Client: What is the starting design, and how does it sit on its target?

Consultant: It is a nanobody against a carboxypeptidase regulatory-like domain-containing protein from Rhodococcus. Structures and outcomes alike are computed predictions, with no experiment behind any ranking.

Client: The target sequence is: MTQLRIVVPEDFIMDGMASIPEVGDRVGYLLQFQEGRPQANPEMSNRVLARVEVLNEGRLSAGRIDPSGTSHPGTYSMQLHGDGWRAYFRSSRLYQDTATLTGTFGAGWPGVIPIDTETTGVVTRCQLITRVSYPDSAGRHTQPSTDTLGPVPEGQKGFRLGLVPVGPAPQGASGWVAMSPPQDGPWTREAGILVELETSAPQPH

The starting nanobody is: QVQLVESGGGLVQAEGSLRLSCLVSGDVYNIESLGWYRQAPGKQREFVARIFVNDVTYYADSVRGRFTISKDNSKKTLYLQMGSLQPEDTAVYYCRLTSSYSYWGQGTQVTVSS

The predicted pose of the binder on its target:
């Protein structure tokens, strides 16, 4: 059995794809993996040994332009196979055979993750992710953010700056807070749940 | 800087149809998805539909089969086609753009009479 640290984003929970889990719950997530060591808490990272299955015959995906006109460059698509887990992995580098990787697991949506990477297991720990970012000289929060981990408050059902109020409404709010990031100071928000999962054996197929 | 402006709400009879629009203005980095949410009187804001930049869509169970989310990237517009409307669909409908954080519109009222 393998322990994984999985980021379950606030909007994944708020849109009804999952609930905030409790220790001892049996859950399953479609996993994606993002390589790298963020400026964030190292406890959110995983160091894994995986067999790499190259997807799309090793072709670099086409880039795309989002609704704002921002260009997104292409990547190689791969599936990682570990002991009791699978993950979708895109990278500017094409890995082959076996790789040791450091990065972050995230829960993702079917169809956005184009392959079946469901990993199931028992929740051994849950931590609330609080994210802080700082604006650049133009007031944009494009700098790397800093994530911190803390206990999930008992009875929490939603996230600050999410769709569901976190506890009683804050001062002056009616239960929902939609906020623009401040242009001249730090922005602190709840970003999701870090779930530690003890995996089960993969299903046949 | 970034603004979302909803339009197309109004009063409609049960079983009727409406089309909501959401115009996105300004520059947004790393857009992940666009979505519709609604809030009825005395209720919490709830998810309605979401469309990702790769055009994958998700719907709340209560609207699946009746509502269609779509976008037009060239017009910077998100749409919600609502059909077979029922009185329980009465709510203020909000557009959401998700990137590293969320942007919300001011909402448009939809009222479905019985």
């Amino acid at each position: 059995m393998t322990q994984l640290r999985i980021v379950v984003p606030e909007d994944f929970i708020m849109d009804g794809m999952a609930s905030i889990p409790e220790v001892g719950d049996r859950v399953g997530y479609l996993l994606q993996f993002q390589e790298g060591r963020p400026q964030a808490n190292p406890e959110m990272s995983n160091r894994v040994l995986a067999r790499v299955e190259v997807l799309n015959e090793g072709r670099l995906s086409a880039g795309r332009i989002d609704p704002s006109g921002t260009s997104h460059p292409g990547t190689y698509s791969m599936q990682l196979h570990g002991d009791g887990w699978r993950a979708y992995f895109r990278s500017s580098r094409l890995y082959q055979d076996t790789a040791t990787l450091t990065g972050t697991f995230g829960a993702g949506w079917p169809g956005v993750i184009p392959i079946d990477t469901e990993t199931t297991g028992v929740v051994t720990r849950c931590q609330l992710i609080t994210r802080v970012s700082y604006p650049d000289s133009a007031g944009r929060h494009t700098q790397p953010s800093t994530d911190t981990l803390g206990p999930v408050p008992e009875g929490q059902k939603g996230f600050r700056l999410g769709l569901v109020p976190v506890g009683p409404a804050p001062q002056g709010a009616s239960g929902w807070v939609a906020m623009s990031p401040p242009q001249d100071g730090p922005w602190t928000r709840e970003a999701g749940i870090l779930v530690e999962l003890e995996t089960s054996a993969p299903q046949p197929h | 800087q970034v603004q979302l402006v909803e339009s197309g709400g109004g009063l409609v009879q049960a079983e009727g149809s409406l089309r909501l629009s959401c115009l996105v203005s300004g520059d947004v980095y790393n857009i992940e998805s666009l979505g519709w949410y609604r809030q009825a009187p005395g209720k919490q804001r709830e998810f309605v539909a979401r469309i990702f930049v790769n055009d994958v869509t998700y719907y709340a169970d209560s609207v699946r089969g009746r509502f269609t989310i779509s976008k037009d990237n060239s017009k910077k517009t998100l749409y919600l086609q609502m059909g077979s409307l029922q009185p329980e669909d009465t709510a203020v409908y909000y557009c959401r753009l998700t990137s590293s954080y969320s942007y919300w519109g001011q909402g448009t009222q939809v009222t479905v009479s019985s």

Consultant: Numbering runs sequentially along each chain, without an antibody scheme. In CDR2, binder R50 forms salt bridges with target D11 and D15, while binder F52, V56 and Y58 cover the target loop from W109 to V112. Framework Y37 and F47 also meet target D15. In CDR3, R96 pairs with target E10 and Y101 rests on target W187. CDR1 lies near target P67 and S68.

Client: The first round swaps V to P at position 28 and F to I at position 52. What do the old residues touch?

Consultant: The backbone of V28 hydrogen-bonds to target S68, and F52 lies against target W109 and V112. The variant ranks far lower, with no reliable placement on the target. Proline may constrain CDR1, or isoleucine may poorly replace a flat ring.

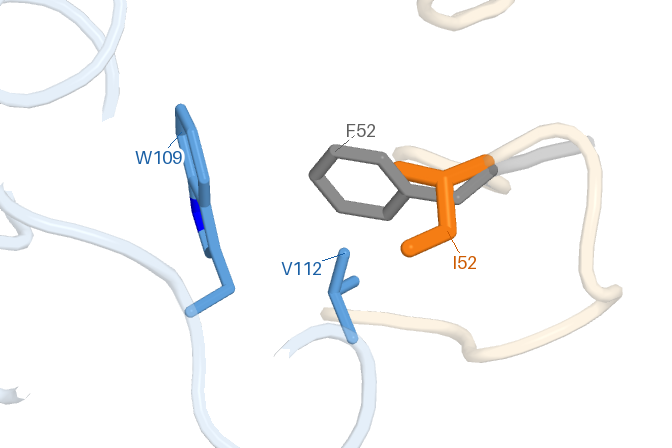
F to I at position 52, overlaid on the earlier pose by target W109 and V112, with the old side chain gray, the new one orange and target residues blue. Here and below, any dashes link polar atoms that lie close in one sampled model; the discussion ignores those that don't recur across predictions.

Client: What about Y to R at position 103?

Consultant: This CDR3 tyrosine has no consistent partner on the target. Predicted affinity rises, and the variant becomes the best design so far. The arginine has no consistent partner either, so contacts don't explain the gain.

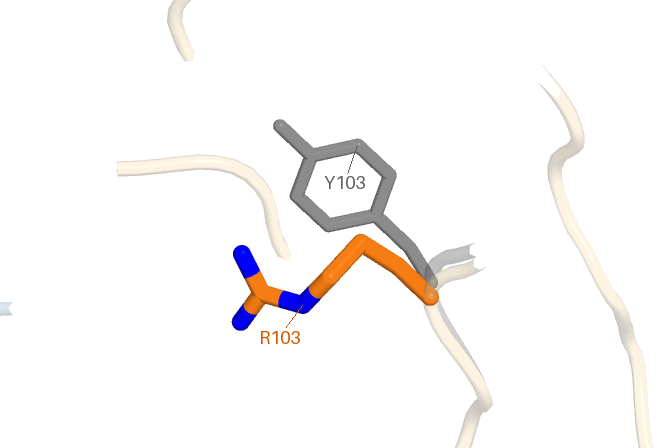
Y to R at position 103, with the old binder overlaid on the new pose and no target residue near enough to draw.

Client: And V to F at position 56?

Consultant: V56 sits against target G111 and V112. The swap is predicted to weaken binding greatly. Phenylalanine touches the same residues, so the cause is unclear, though its ring may fit awkwardly there.

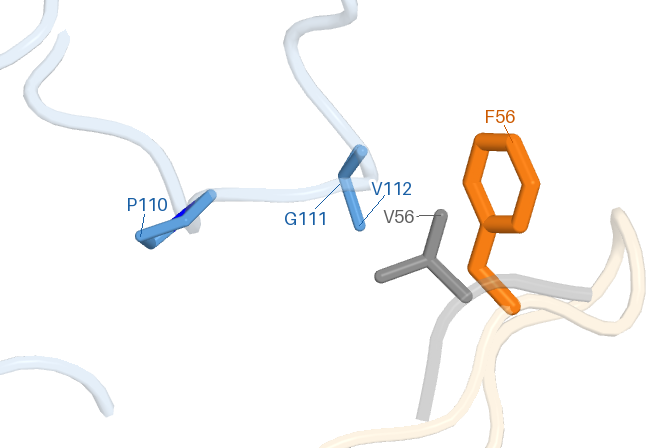
V to F at position 56, beside target P110, G111 and V112.

Client: Next come V to A at position 28, Y to D at 58, S to A at 100 and Y to W at 101.

Consultant: V28 now grazes target S68 and T70. Y58 lies on target M17 and W109 and hydrogen-bonds to the P110 backbone. The S100 backbone bonds to target R131, while Y101 has no stable contact in this model. The set ranks far lower and finds no dependable pose. Putting a charge in place of ring 58 is a plausible cause, but it isn't isolated.

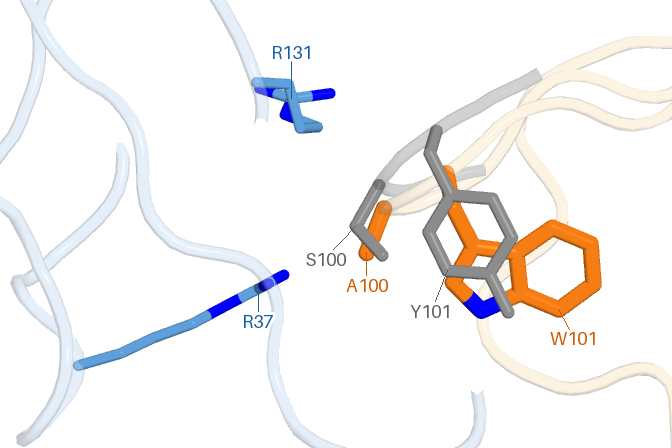
S to A at position 100 and Y to W at 101, overlaid on the earlier pose near target R37 and R131.

Client: How about N to W at position 54, V to Q at 56, R to F at 96 and T to K at 98?

Consultant: N54 brushes target G111 and V112, where V56 rests. R96 pairs with target E10, and T98 just reaches target D11. Predicted affinity falls steeply, and the placement becomes uncertain. Phenylalanine cannot keep the salt bridge, though any of these swaps could contribute.

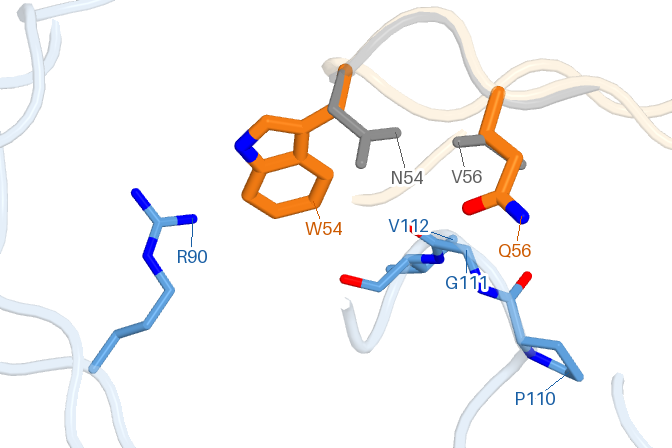
V to Q at position 56 and N to W at 54, overlaid on the earlier pose near target R90 and P110 to V112.

Client: Then Y to Q at position 29 and S to G at 102?

Consultant: Y29, in CDR1, makes no lasting contact, and S102 skims target E10. The pair ranks higher and joins R103 in the best design so far. Q29 remains unengaged, and G102 grazes target W187. Elsewhere, binder R96 gains a salt bridge to target D11, and binder Y37 and Q39 reach target L161 and A173. Glycine may let CDR3 settle differently, but the credit belongs to the pair.

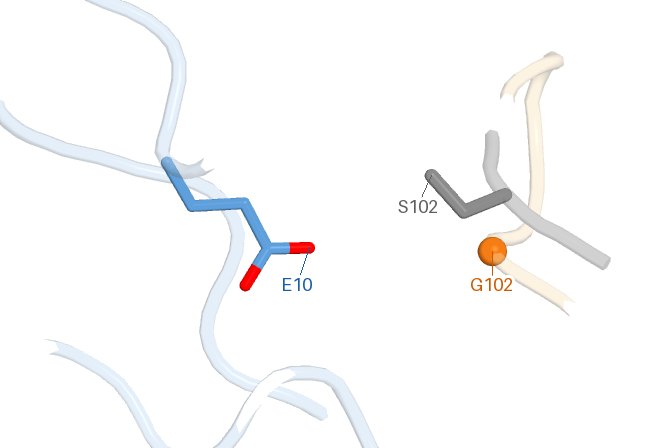
S to G at position 102, near target E10.

Client: What happens with F to T at position 52 and Y to L at 58?

Consultant: Both rings press on target W109. F52 also meets target V112, and Y58 meets target M17 and P110. The variant is predicted to bind much worse and has no trustworthy pose. Smaller side chains probably leave this hydrophobic patch poorly covered.

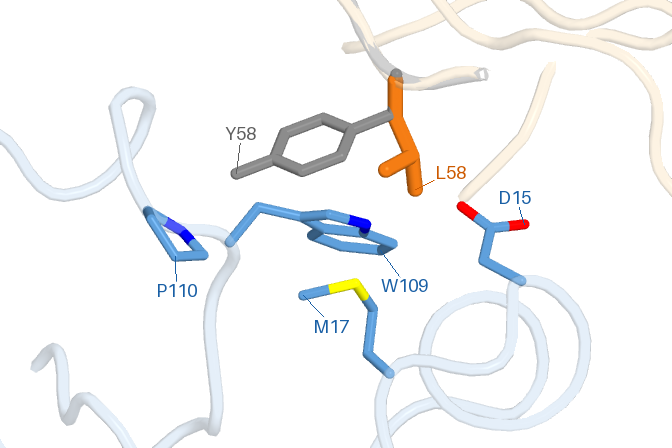
Y to L at position 58, overlaid on the earlier pose by target D15, M17, W109 and P110.

Client: And T to L at position 98 with Y to L at 101?

Consultant: T98 now hydrogen-bonds to target D11. Y101 nestles among target S133, H141, W187 and R189 and bonds to the Q143 backbone. These swaps are predicted to be harmful. L98 touches D11 without a hydrogen bond, L101 only skims its site, and binder R103 loses a contact it has acquired with target W187. Lost hydrogen bonds and looser packing are likely reasons.

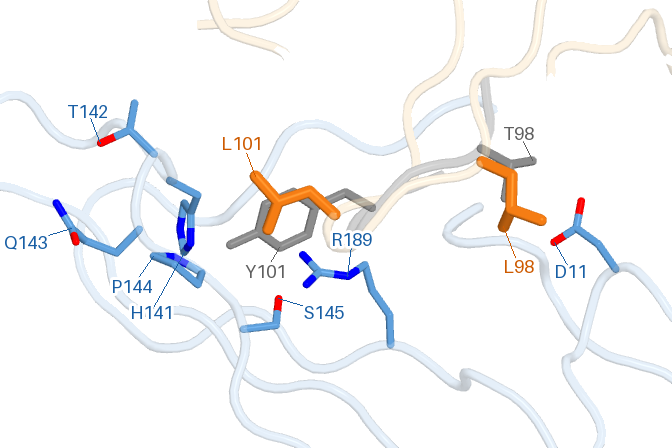
Y to L at position 101 and T to L at 98, with target D11, H141 to S145 and R189.

Client: Next are F to W at position 52, Y to F at 58, S to T at 100 and Y to R at 101.

Consultant: F52 and Y58 flank target W109, the S100 backbone holds target R131, and Y101 occupies the site by target W187. This ranks far lower, with no settled pose. Keeping rings at 52 and 58 isn't enough here, though arginine near target R189 could also be responsible.

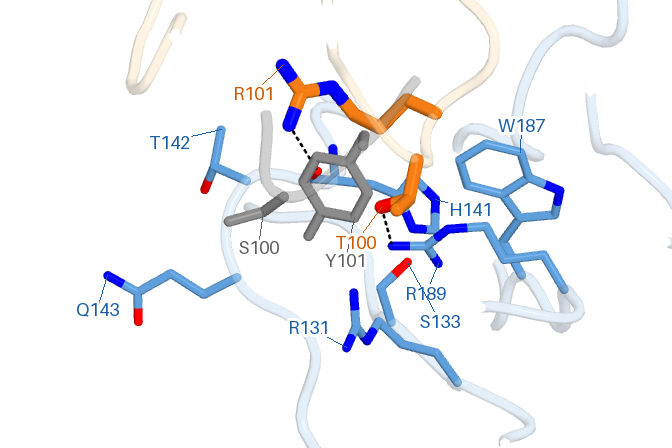
Y to R at position 101 and S to T at 100, among target residues including R131, H141, W187 and R189.

Client: What about Q to Y at position 29, T to S at 98, G to S at 102 and R to Y at 103?

Consultant: Q29 has no regular partner, T98 bonds to target D11, and G102 and R103 touch target W187, the glycine only lightly. Predicted affinity falls. The pose shifts, S98 barely reaches D11, positions 102 and 103 disengage, and several framework contacts go. Since three swaps restore starting residues, the loss probably reflects undoing earlier gains, at least partly.

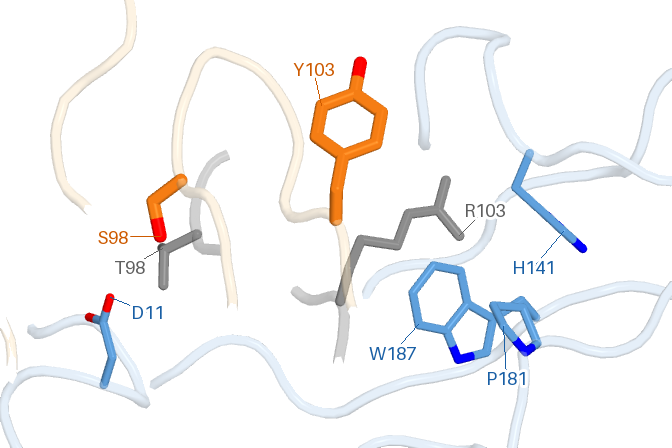
R to Y at position 103 and T to S at 98, with target D11, H141, P181 and W187.

Client: Suppose Q to Y at position 29 and R to Y at 103 come with T to R at 98 and S to D at 100.

Consultant: Again Q29 is free, R103 rests on target W187, T98 bonds to target D11, and the S100 backbone bonds to target R131. The ranking is essentially unchanged, so the best design so far stays. R98 forms salt bridges with target E10 and D11, and D100 forms one with target R37. These charge pairs may offset the two reversions.

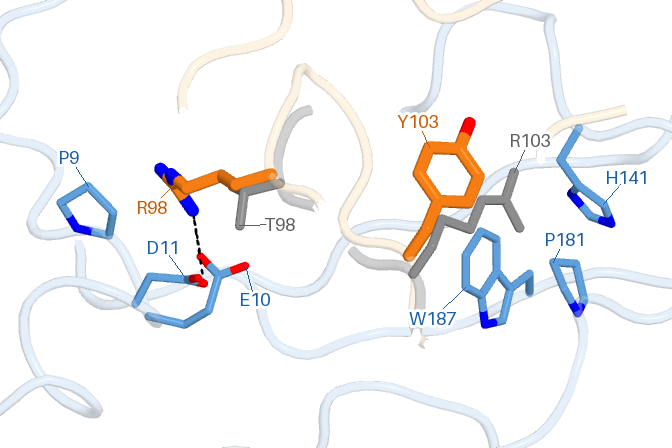
T to R at position 98 and R to Y at 103, with target residues including E10, D11, H141 and W187.

Client: And V to W at position 56 alone?

Consultant: The valine still sits on target G111 and V112. The variant ranks lower. Tryptophan spreads over target W109, P110 and G111, but binder Y58 loses its hold on P110, and binder R96 its bridge to target D11. The larger ring may crowd its neighbour.

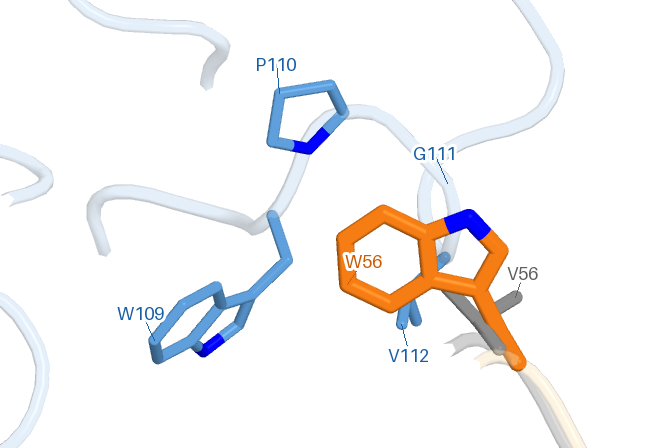
V to W at position 56, against target W109 to V112.

Client: Then F to Y at position 52, Y to V at 58, Y to W at 101 and G to S at 102?

Consultant: F52 and Y58 cover the target's W109 loop, Y101 lies between target H141 and W187, and G102 brushes W187. The set is predicted to weaken binding sharply, and no convincing pose emerges. Disturbing both aromatic patches may be too much.

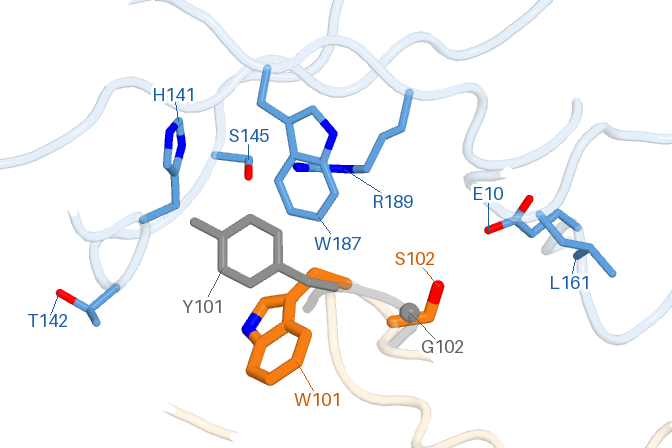
Y to W at position 101 and G to S at 102, overlaid on the earlier pose near target residues including E10, H141, W187 and R189.

Client: What does S to D at position 100 do alone?

Consultant: The serine's backbone bonds to target R131. This variant is predicted to bind worse. The backbone bond moves to target R189, no salt bridge appears at this position, and binder R96 lets go of target D11. Here aspartate seems to rearrange the loop without finding a charge partner.

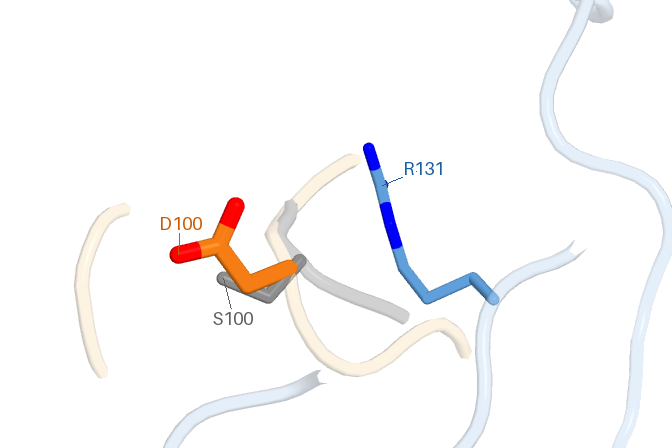
S to D at position 100, beside target R131.

Client: What about V to W at position 56, T to Y at 98, S to D at 100 and Y to F at 101 together?

Consultant: V56 touches target G111 and V112, T98 bonds to target D11, S100 to target R131, and Y101 fills the site by target W187. Predicted affinity rises, and all four swaps enter the best design so far. The pose shifts. Y98 lies along target D11 and D15, hydrogen-bonding to D15. W56 covers target W109 to G111, F101 meets target H141, T142 and W187, and D100 grazes target R189. Binder N54 and Y58 gain bonds to the target backbone at G111 and G16, respectively. W56 and D100 each rank lower alone, so either the new pose suits them or the other swaps outweigh their cost.

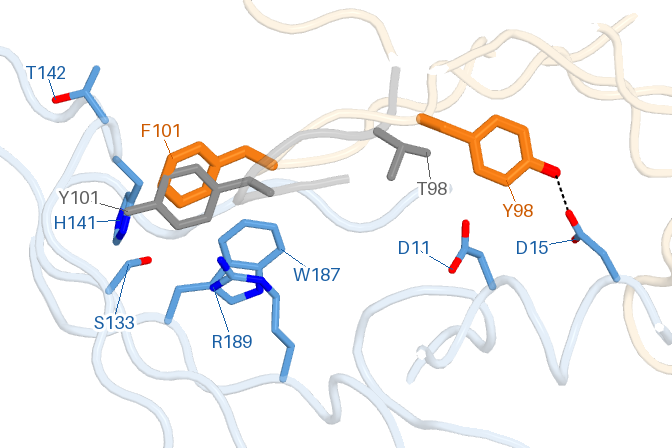
Y to F at position 101 and T to Y at 98, with target residues including D11, D15, H141, T142 and W187.

Client: And F to Y at position 52 by itself?

Consultant: F52 still rests on target W109 and V112. The swap is predicted to be very harmful. Tyrosine keeps both contacts, so they don't explain it, but the added hydroxyl may be crowded or buried without a partner.

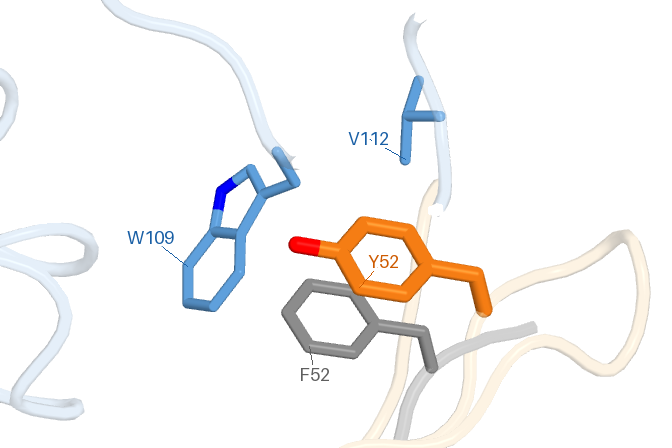
F to Y at position 52, against target W109 and V112.

Client: How about Y to V at position 58, R to Y at 96, Y to W at 98 and F to S at 101?

Consultant: Y58 meets target G16, M17 and W109, R96 pairs with target E10, Y98 spans target D11 and D15, and F101 sits by target H141, T142 and W187. The variant ranks far lower and cannot be placed reliably. It probably gives up too many anchors at once.

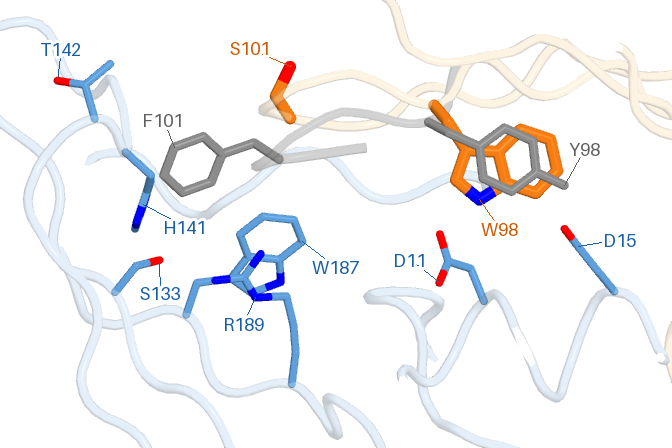
F to S at position 101 and Y to W at 98, overlaid on the earlier pose near target residues including D11, D15, H141 and W187.

Client: Which design is best overall?

Consultant: The one carrying Q29, W56, Y98, D100, F101, G102 and R103. It ranks far higher than the start, and its interface is confidently predicted.

Its sequence is: QVQLVESGGGLVQAEGSLRLSCLVSGDVQNIESLGWYRQAPGKQREFVARIFVNDWTYYADSVRGRFTISKDNSKKTLYLQMGSLQPEDTAVYYCRLYSDFGRWGQGTQVTVSS

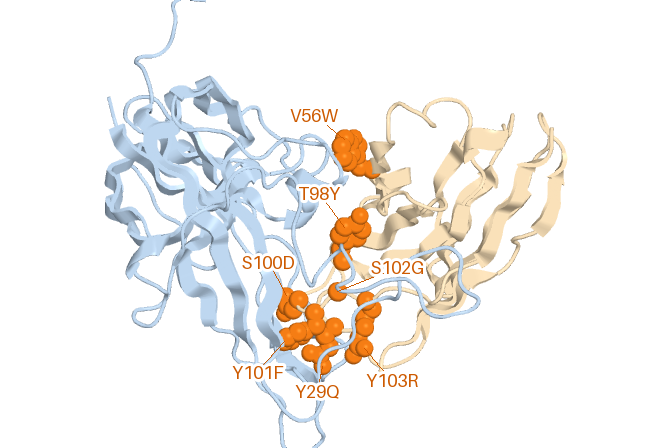
The final complex, with the target pale blue, the binder pale orange and side chains that differ from the start as orange spheres.

Client: So what does this target want from a binder?

Consultant: The predictions favor positive charges and hydrogen-bond donors facing the target's acidic E10, D11 and D15, supplied by binder R50, R96, Y37 and Y98. Around target W109 they favor phenylalanine at binder position 52 and tyrosine at 58, although 58 never changes alone. By target H141 and W187 they favor a phenylalanine or tyrosine ring at binder position 101. R103 helps for unclear reasons, as do Q29 and G102 as a pair.

They argue against even an added hydroxyl at 52, against phenylalanine at 56, and against combinations that remove Y58 or R96. W56 and D100 are favored only together with Y98 and F101, so avoid introducing either on its own.